Student: What chemical problem does this site on the citrate lyase acyl carrier protein from Vibrio pose? I am starting with a 77-residue minibinder.

Target: MEILQRSYAGTLESSDVLVEVSPASSCSIDVEIISSVEKQFEPAIRNVIMSTLEEMGVSAVRLSVNDKGALDCVIRARVQAAIMRAAKGNHCHQLVWGAI

Starting binder: SNYDEEILYELEDLYLEIVYTADEGLSGEISYKKAYRILKRDRHRAERIAKSGKYAEEARDLIKAAKKKMEIFKNQQ

Predicted starting complex, target first:
């Protein structure tokens, strides 16, 4: 999956996470966790983000993640939404509204 | 049009949140009580969007999905 534009998902509200996506300047994954409620949870948050990117087949991206205490399931949802919005043209076709 | 796009973004966020919450509840990563609570909140959000008119069919699909998944995690304790 190729990242072609900037996008975002989520909010800075309590228990949410703001995820901003932009194209990478190189063939790498660059994840910056800008804010966290507790620094000791940053490695776990990073693992959730990395596993979500791997599942989506993303190999080159810049992420900015501002966490306000989101659960893993919320983090996964915001990362996937932001990635889909930043990728060319296909995000609406990947959601089948009646299938879930 | 910006308002239409924001409504669609909110529905997409809810879609994915419902999916991941149910998956983590089934896997045991979060408790049944926590999964139910999140799904109930997501259902209410989708219900509000359905009343606004735009993308109401998509919102009703999410209401149905959230209700169905809530039945899995229904817990009285």
């Amino acid at each position: 999956m190729e990242i072609l534009q900037r996008s975002y998902a989520g909010t800075l509200e309590s228990s949410d996470v703001l995820v901003e996506v932009s194209p990478a300047s190189s063939c790498s994954i660059d994840v910056e966790i800008i804010s966290s409620v507790e620094k000791q949870f940053e490695p776990a948050i990073r693992n959730v983000i990395m596993s979500t990117l791997e599942e989506m087949g993303v190999s080159a991206v810049r992420l900015s993640v501002n966490d306000k205490g989101a659960l893993d399931c919320v983090i996964r949802a915001r990362v996937q939404a932001a990635i889909m919005r930043a990728a060319k043209g296909n995000h609406c076709h990947q959601l089948v509204w009646g299938a879930i | 049009s910006n308002y239409d796009e924001e409504i669609l973004y909110e529905l997409e966020d809810l879609y994915l949140e419902i999916v991941y919450t149910a998956d983590e509840g089934l896997s045991g990563e979060i408790s049944y009580k926590k999964a139910y609570r999140i799904l109930k909140r997501d259902r209410h959000r989708a219900e509000r969007i359905a009343k606004s008119g735009k993308y109401a069919e998509e919102a009703r699909d999410l209401i149905k999905a959230a209700k169905k998944k809530m039945e899995i995690f229904k817990n009285q304790q």

Tutor: The site mixes oily and charged groups. The target's helices display A77, A81 and W97, but also R76, R78 and R85, and its loops add L95, V96 and I100. Covering such a surface means shedding water without stranding polar groups. The binder lays helix 1 across it, with helix 3 beside W97. All the structures and binding effects here are predictions from computer models, not measurements. Each design is compared with the best so far, the template.

Student: What verdict would you give D61L for binding the target?

Tutor: Favourable; predicted binding goes up, and this becomes the template. Position 61, on binder helix 3, lies against the target's W97 and G98 both before and after. Leucine probably suits the tryptophan ring better than aspartate, whose charge is costly to take out of water.

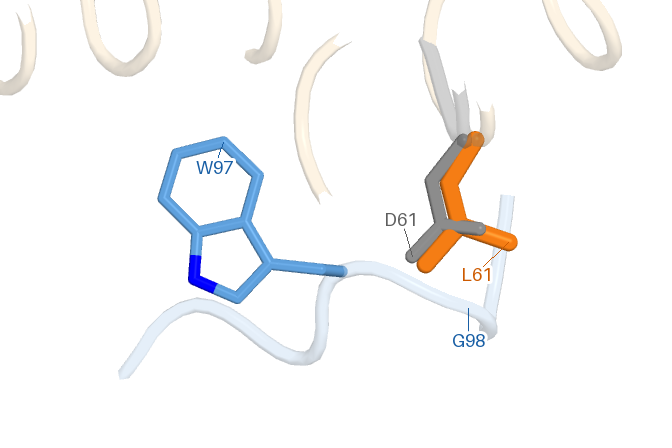
D61L beside target W97 and G98, with the old side chain gray, the new one orange and target residues blue. Each close-up shows one of several predicted models, with close polar atoms joined by dashes; some don't hold up in repeat predictions, and the text doesn't count them.

Student: After L61F, does the binder attach better than before?

Tutor: No, it is predicted to attach about as before, so leucine stays. Phenylalanine covers the same target residues, W97 and G98. A nonpolar side chain seems sufficient, with no extra reward for a ring.

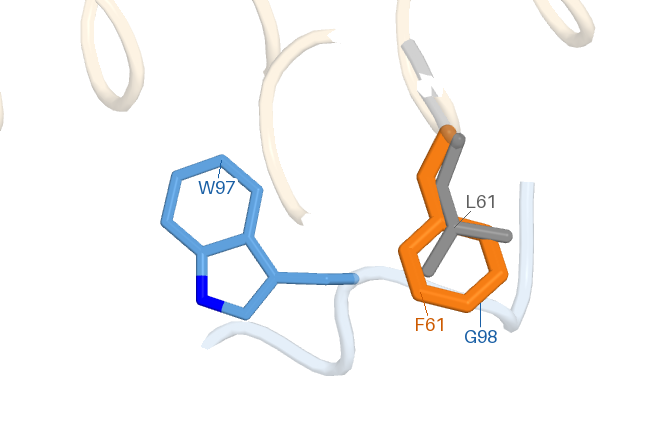
L61F beside target W97 and G98.

Student: Does T21G weaken the interaction?

Tutor: Yes, the modelled interaction is far weaker. Either residue at this helix 1 position only grazes the target's C73. Elsewhere, binder K34 loses target L71 while binder I18 gains target I100. These changes hardly explain so large a drop; glycine's flexibility may destabilize the main binding helix.

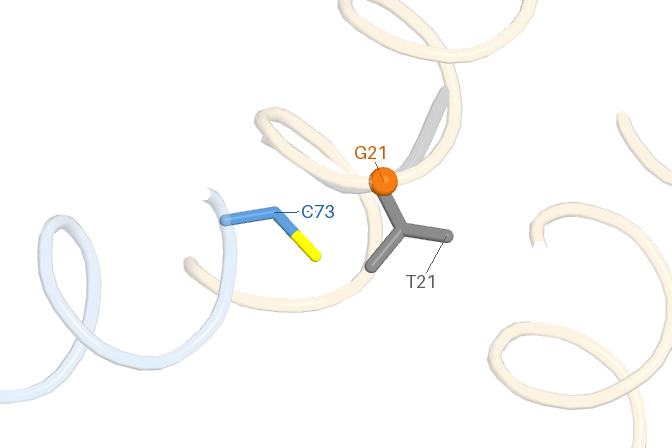
T21G near target C73.

Student: How would you judge D23R+E58K?

Tutor: Favourable; computed binding rises, and both replacements enter the template. On helix 1, D23 has no lasting partner, whereas R23 forms a salt bridge with the target's E55, despite lying near its positive R76. On helix 3, K58 rests on target W97 as glutamate does. Binder L62 also gains target I100, while binder L8 loses W97. The salt bridge is a plausible cause, but neither replacement is tested alone.

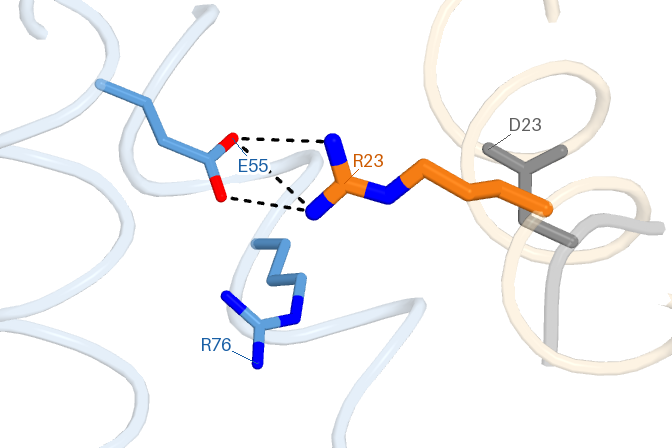
D23R near target E55 and R76.

Student: Does the binder hold on better with Y20F+R41E?

Tutor: No, it is expected to hold less well. On helix 1, F20 still lies against the target's C73, R76 and A77, but without a hydroxyl it merely touches Q80, to which tyrosine hydrogen-bonds. Position 41, on helix 2, has no stable target contact either way. The lost bond may be responsible, though the charge reversal could also contribute.

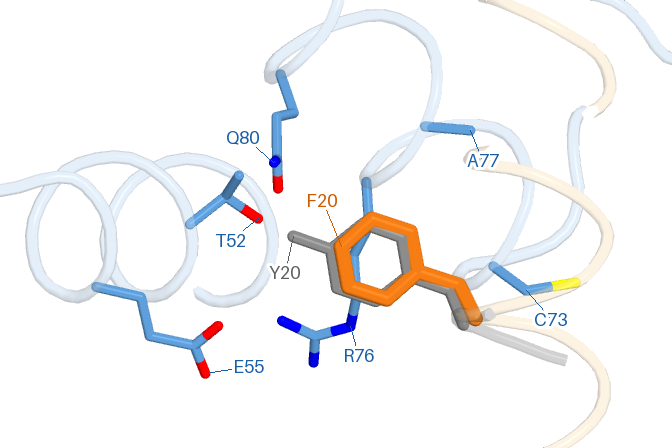
Y20F among target C73, R76, A77 and Q80.

Student: Does L16M loosen the interaction?

Tutor: Yes, the prediction is much weaker binding. L16, in the middle of helix 1, nestles against the target's A77, Q80, A81 and L95. Methionine keeps those neighbours and reaches M84 too, so lost contacts are not the explanation. Compact, branched leucine may simply fit this spot better than a longer, more flexible chain.

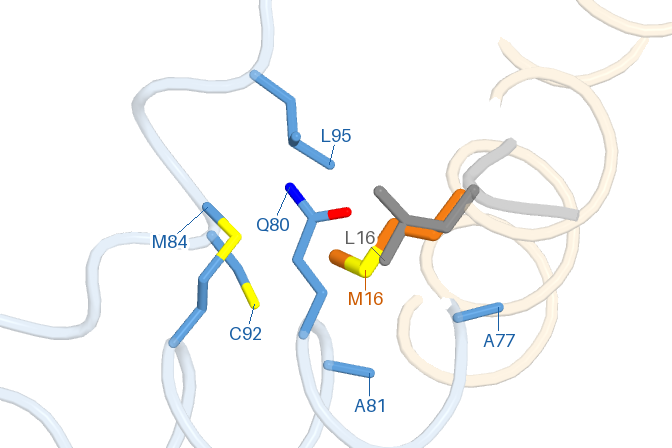
L16M among target A77, Q80, A81, M84 and L95.

Student: What is your verdict on E12Q+R23A?

Tutor: Unfavourable; predicted binding falls sharply. These helix 1 replacements remove the salt bridges from E12 to target R85 and from R23 to target E55. The binder shifts: Q12 hydrogen-bonds to the target's N90 backbone and touches C92 and L95, while A23 makes a backbone hydrogen bond to target R78. Binder Y9 and D13 also let go of R85. The charge pairs may hold the helix in register, but their separate roles are unresolved.

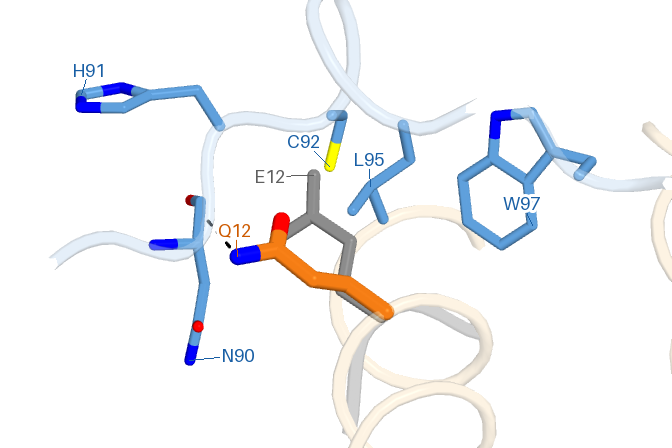
E12Q near target N90, C92, L95 and W97, with the old binder laid onto the new pose.

Student: Is attachment better after E12D+D13H?

Tutor: No, it is predicted to be far poorer. In the template, both helix 1 acids pair with the target's R85. The shorter D12 instead hydrogen-bonds to target W97 and the L95 backbone, while H13 touches target A77 and hydrogen-bonds to R78. Binder E6 and E10 pick up salt bridges to R85 and R78, but binder Y15 loses its backbone bond to target V96. Apparently the new bonds cannot make up for the original arrangement.

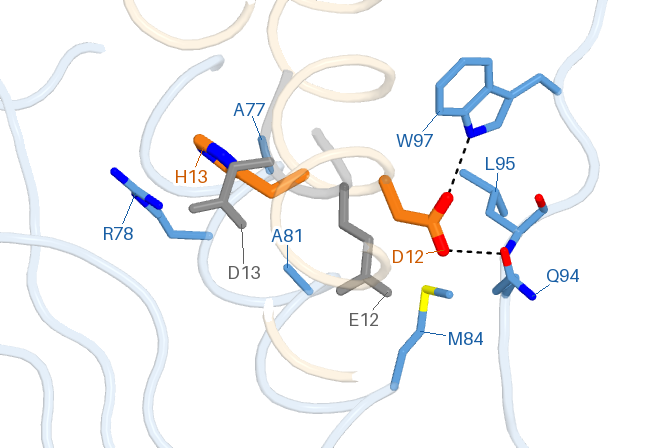
E12D+D13H near target A77, R78, L95 and W97.

Student: Does V19K+E24Y weaken the interaction?

Tutor: No, the modelled interaction tightens, and this is the new template. Both positions are on helix 1. K19 gives up valine's contact with target I100, which binder I18 now touches. Y24 stays against target D72 and C73, trading glutamate's salt bridge with R76 and bond to the C73 backbone for a hydrogen bond to R76. A neutral ring may be more comfortable than an acid beside D72, though the gain belongs to the pair.

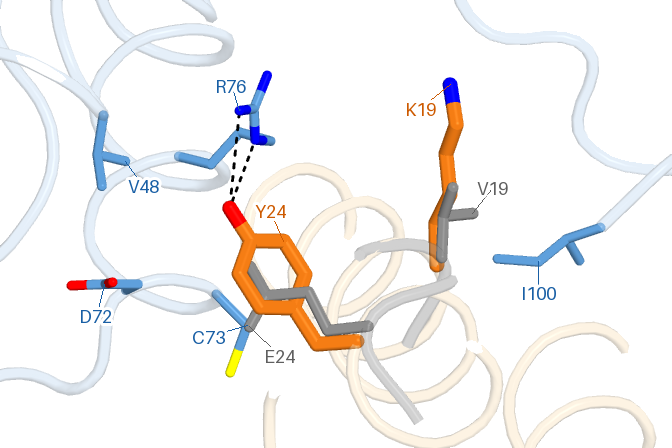
V19K+E24Y with target D72, C73, R76 and I100.

Student: What verdict does Y9F get?

Tutor: Neutral; computed binding is flat, and tyrosine stays. Early in helix 1, either ring leans on the target's R85, and the backbone hydrogen bond to that arginine persists. The hydroxyl appears dispensable.

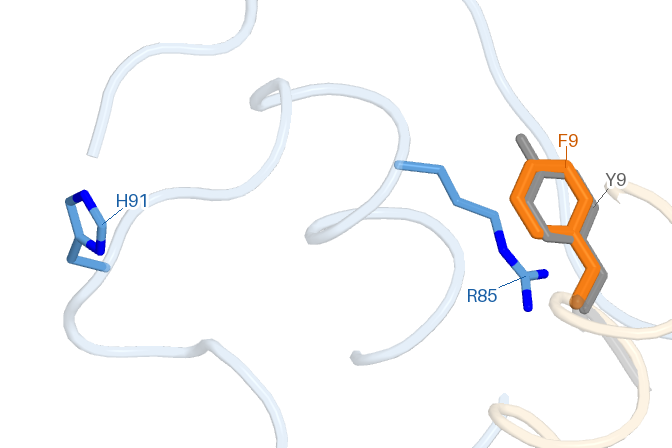
Y9F near target R85 and H91.

Student: With I38L, does the binder attach better?

Tutor: No, about as before in the prediction, so the template stands. On helix 2, isoleucine only brushes the target's L71 and C73, while leucine settles against L71. This contact is probably too peripheral to matter much.

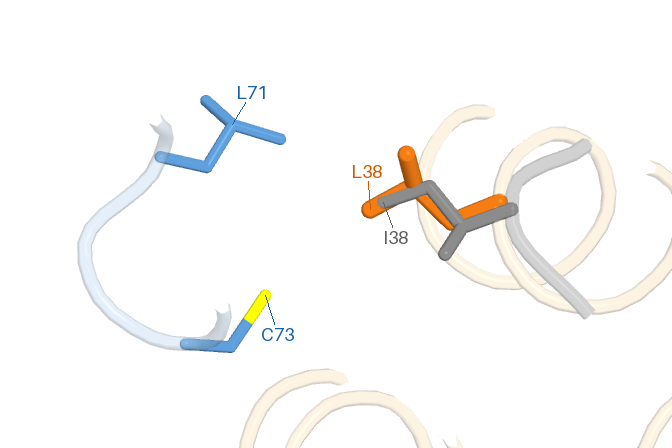
I38L near target L71 and C73.

Student: Does Y9E weaken the interaction?

Tutor: No, the predicted interaction is essentially unaffected, and tyrosine is retained. Glutamate preserves the packing and backbone bond with target R85 and adds a salt bridge. Since binder E12 and D13 already pair with that arginine, another acid may have little to offer.

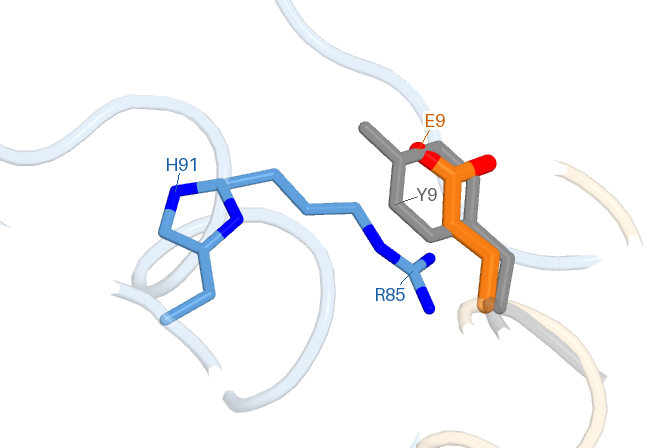
Y9E near target R85 and H91.

Student: How do you rate L62Y?

Tutor: Unfavourable; expected binding goes down. From helix 3, leucine touches both W97 and I100 of the target, whereas tyrosine keeps only W97. Helix 1 suffers too: E12, Y15 and L16 lose their packing against target W97, V96 and L95, respectively. The larger ring may disturb how the two helices close around this patch.

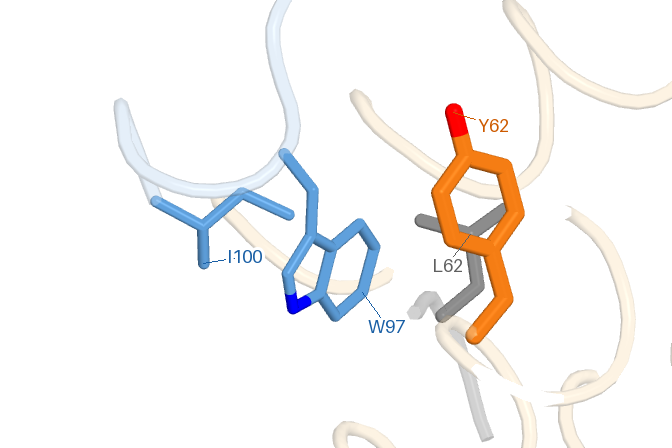
L62Y beside target W97 and I100.

Student: Does Y15F+K69L make the binder attach better?

Tutor: No, modelled attachment is about the same, and neither replacement is kept. On helix 1, F15 still covers the target's L95, V96, W97 and I100, but loses tyrosine's hydrogen bond to the V96 backbone. On helix 3, K69 just skims target I100 and L69 has no lasting contact. The ring seems to matter more than its hydroxyl, unless the replacements offset each other.

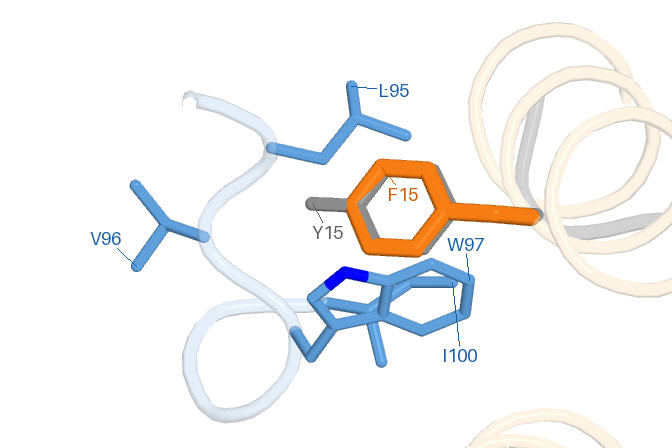
Y15F against target L95, V96, W97 and I100.

Student: Is the interaction weaker with L16R+Y24R?

Tutor: Yes, it is predicted to be far weaker. No reliable bound arrangement emerges, so the new contacts are unknown. Arginine at binder position 16 would bring a long, charged chain to leucine's largely nonpolar seat by target A77, A81 and L95. At position 24, it would face target R76, a like charge, where tyrosine makes a hydrogen bond. Either could be damaging.

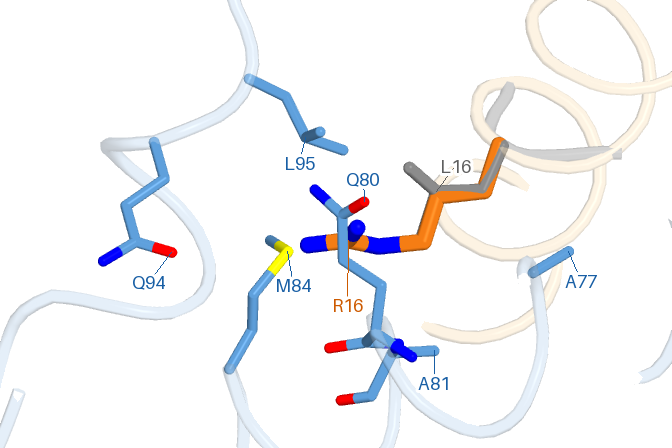
L16R near target A77, Q80, A81 and L95, with the variant laid onto the earlier design's pose.

Student: And the verdict on E12P+L16F?

Tutor: Unfavourable; computed binding drops steeply. P12 touches target C92 and W97 but gives up the salt bridge to R85, and proline lacks the backbone NH that a helix relies on. F16 keeps leucine's neighbours and reaches target M84, as methionine does, while binder L62 loses target I100. Both a distorted helix and crowding are plausible.

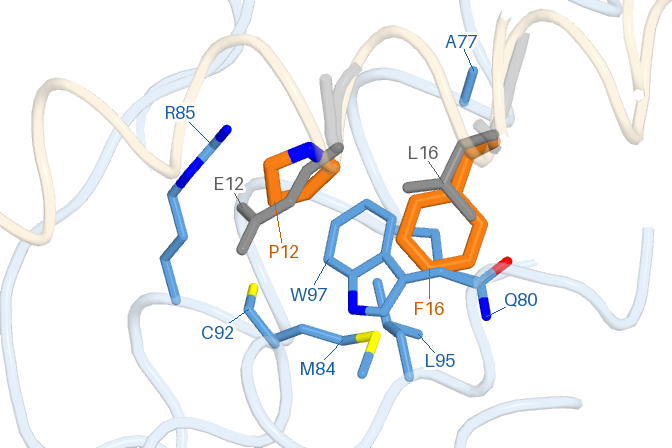
E12P+L16F near target A77, Q80, M84, R85, L95 and W97.

Student: After Y20H, does the binder attach better?

Tutor: No, it is expected to attach about as before, so tyrosine remains. Histidine lies against the target's C73, R76 and A77 and keeps the hydrogen bond to Q80, though it no longer packs against that residue. Together with the phenylalanine design, this suggests that a ring with a polar group suits position 20.

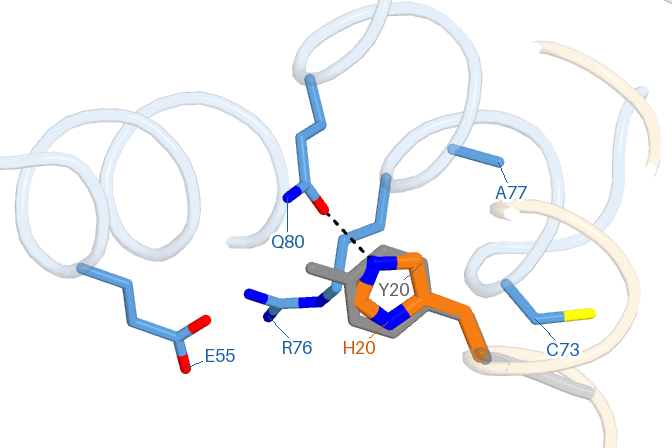
Y20H among target C73, R76, A77 and Q80.

Student: Which design is best overall?

Tutor: The template carrying V19K+D23R+E24Y+E58K+D61L. It is predicted to bind far better than the starting binder, and its interface is modelled with confidence.

Final binder: SNYDEEILYELEDLYLEIKYTARYGLSGEISYKKAYRILKRDRHRAERIAKSGKYAEKARLLIKAAKKKMEIFKNQQ

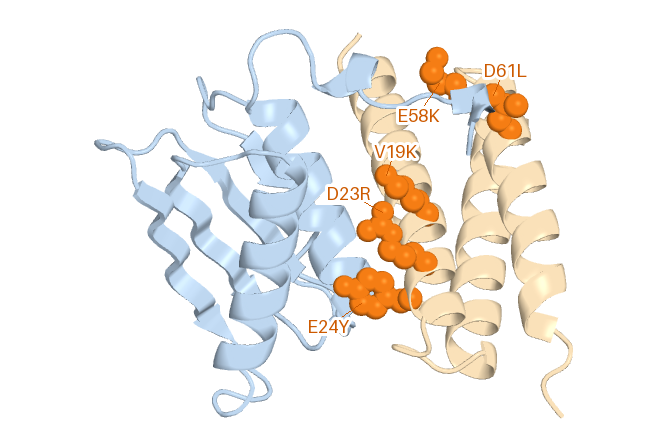
The whole final complex, with the target pale blue, the binder pale orange and side chains that differ from the start as orange spheres.

Student: So what does this target want from a binder?

Tutor: The predictions favor an intact helix 1 with a nonpolar centre and well-placed charges on either side. Binder position 16 does best as leucine, against target A77, A81 and L95. Position 15 supplies an aromatic ring to the stretch from L95 to I100, and position 20 a ring that can hydrogen-bond to Q80. Binder E12 and D13 meet target R85, and E17 meets R78. Farther along, R23 pairs with target E55 and Y24 with R76, though each arrives with a companion replacement.

On helix 3, the predictions favor a nonpolar residue at 61 and leucine at 62 against target W97. Binder positions 9 and 38 tolerate the replacements tried. Avoid glycine at 21, methionine at 16 and tyrosine at 62. On the less direct evidence of paired replacements, be wary of arginine or phenylalanine at 16, arginine at 24, and anything that breaks E12's pairing with target R85.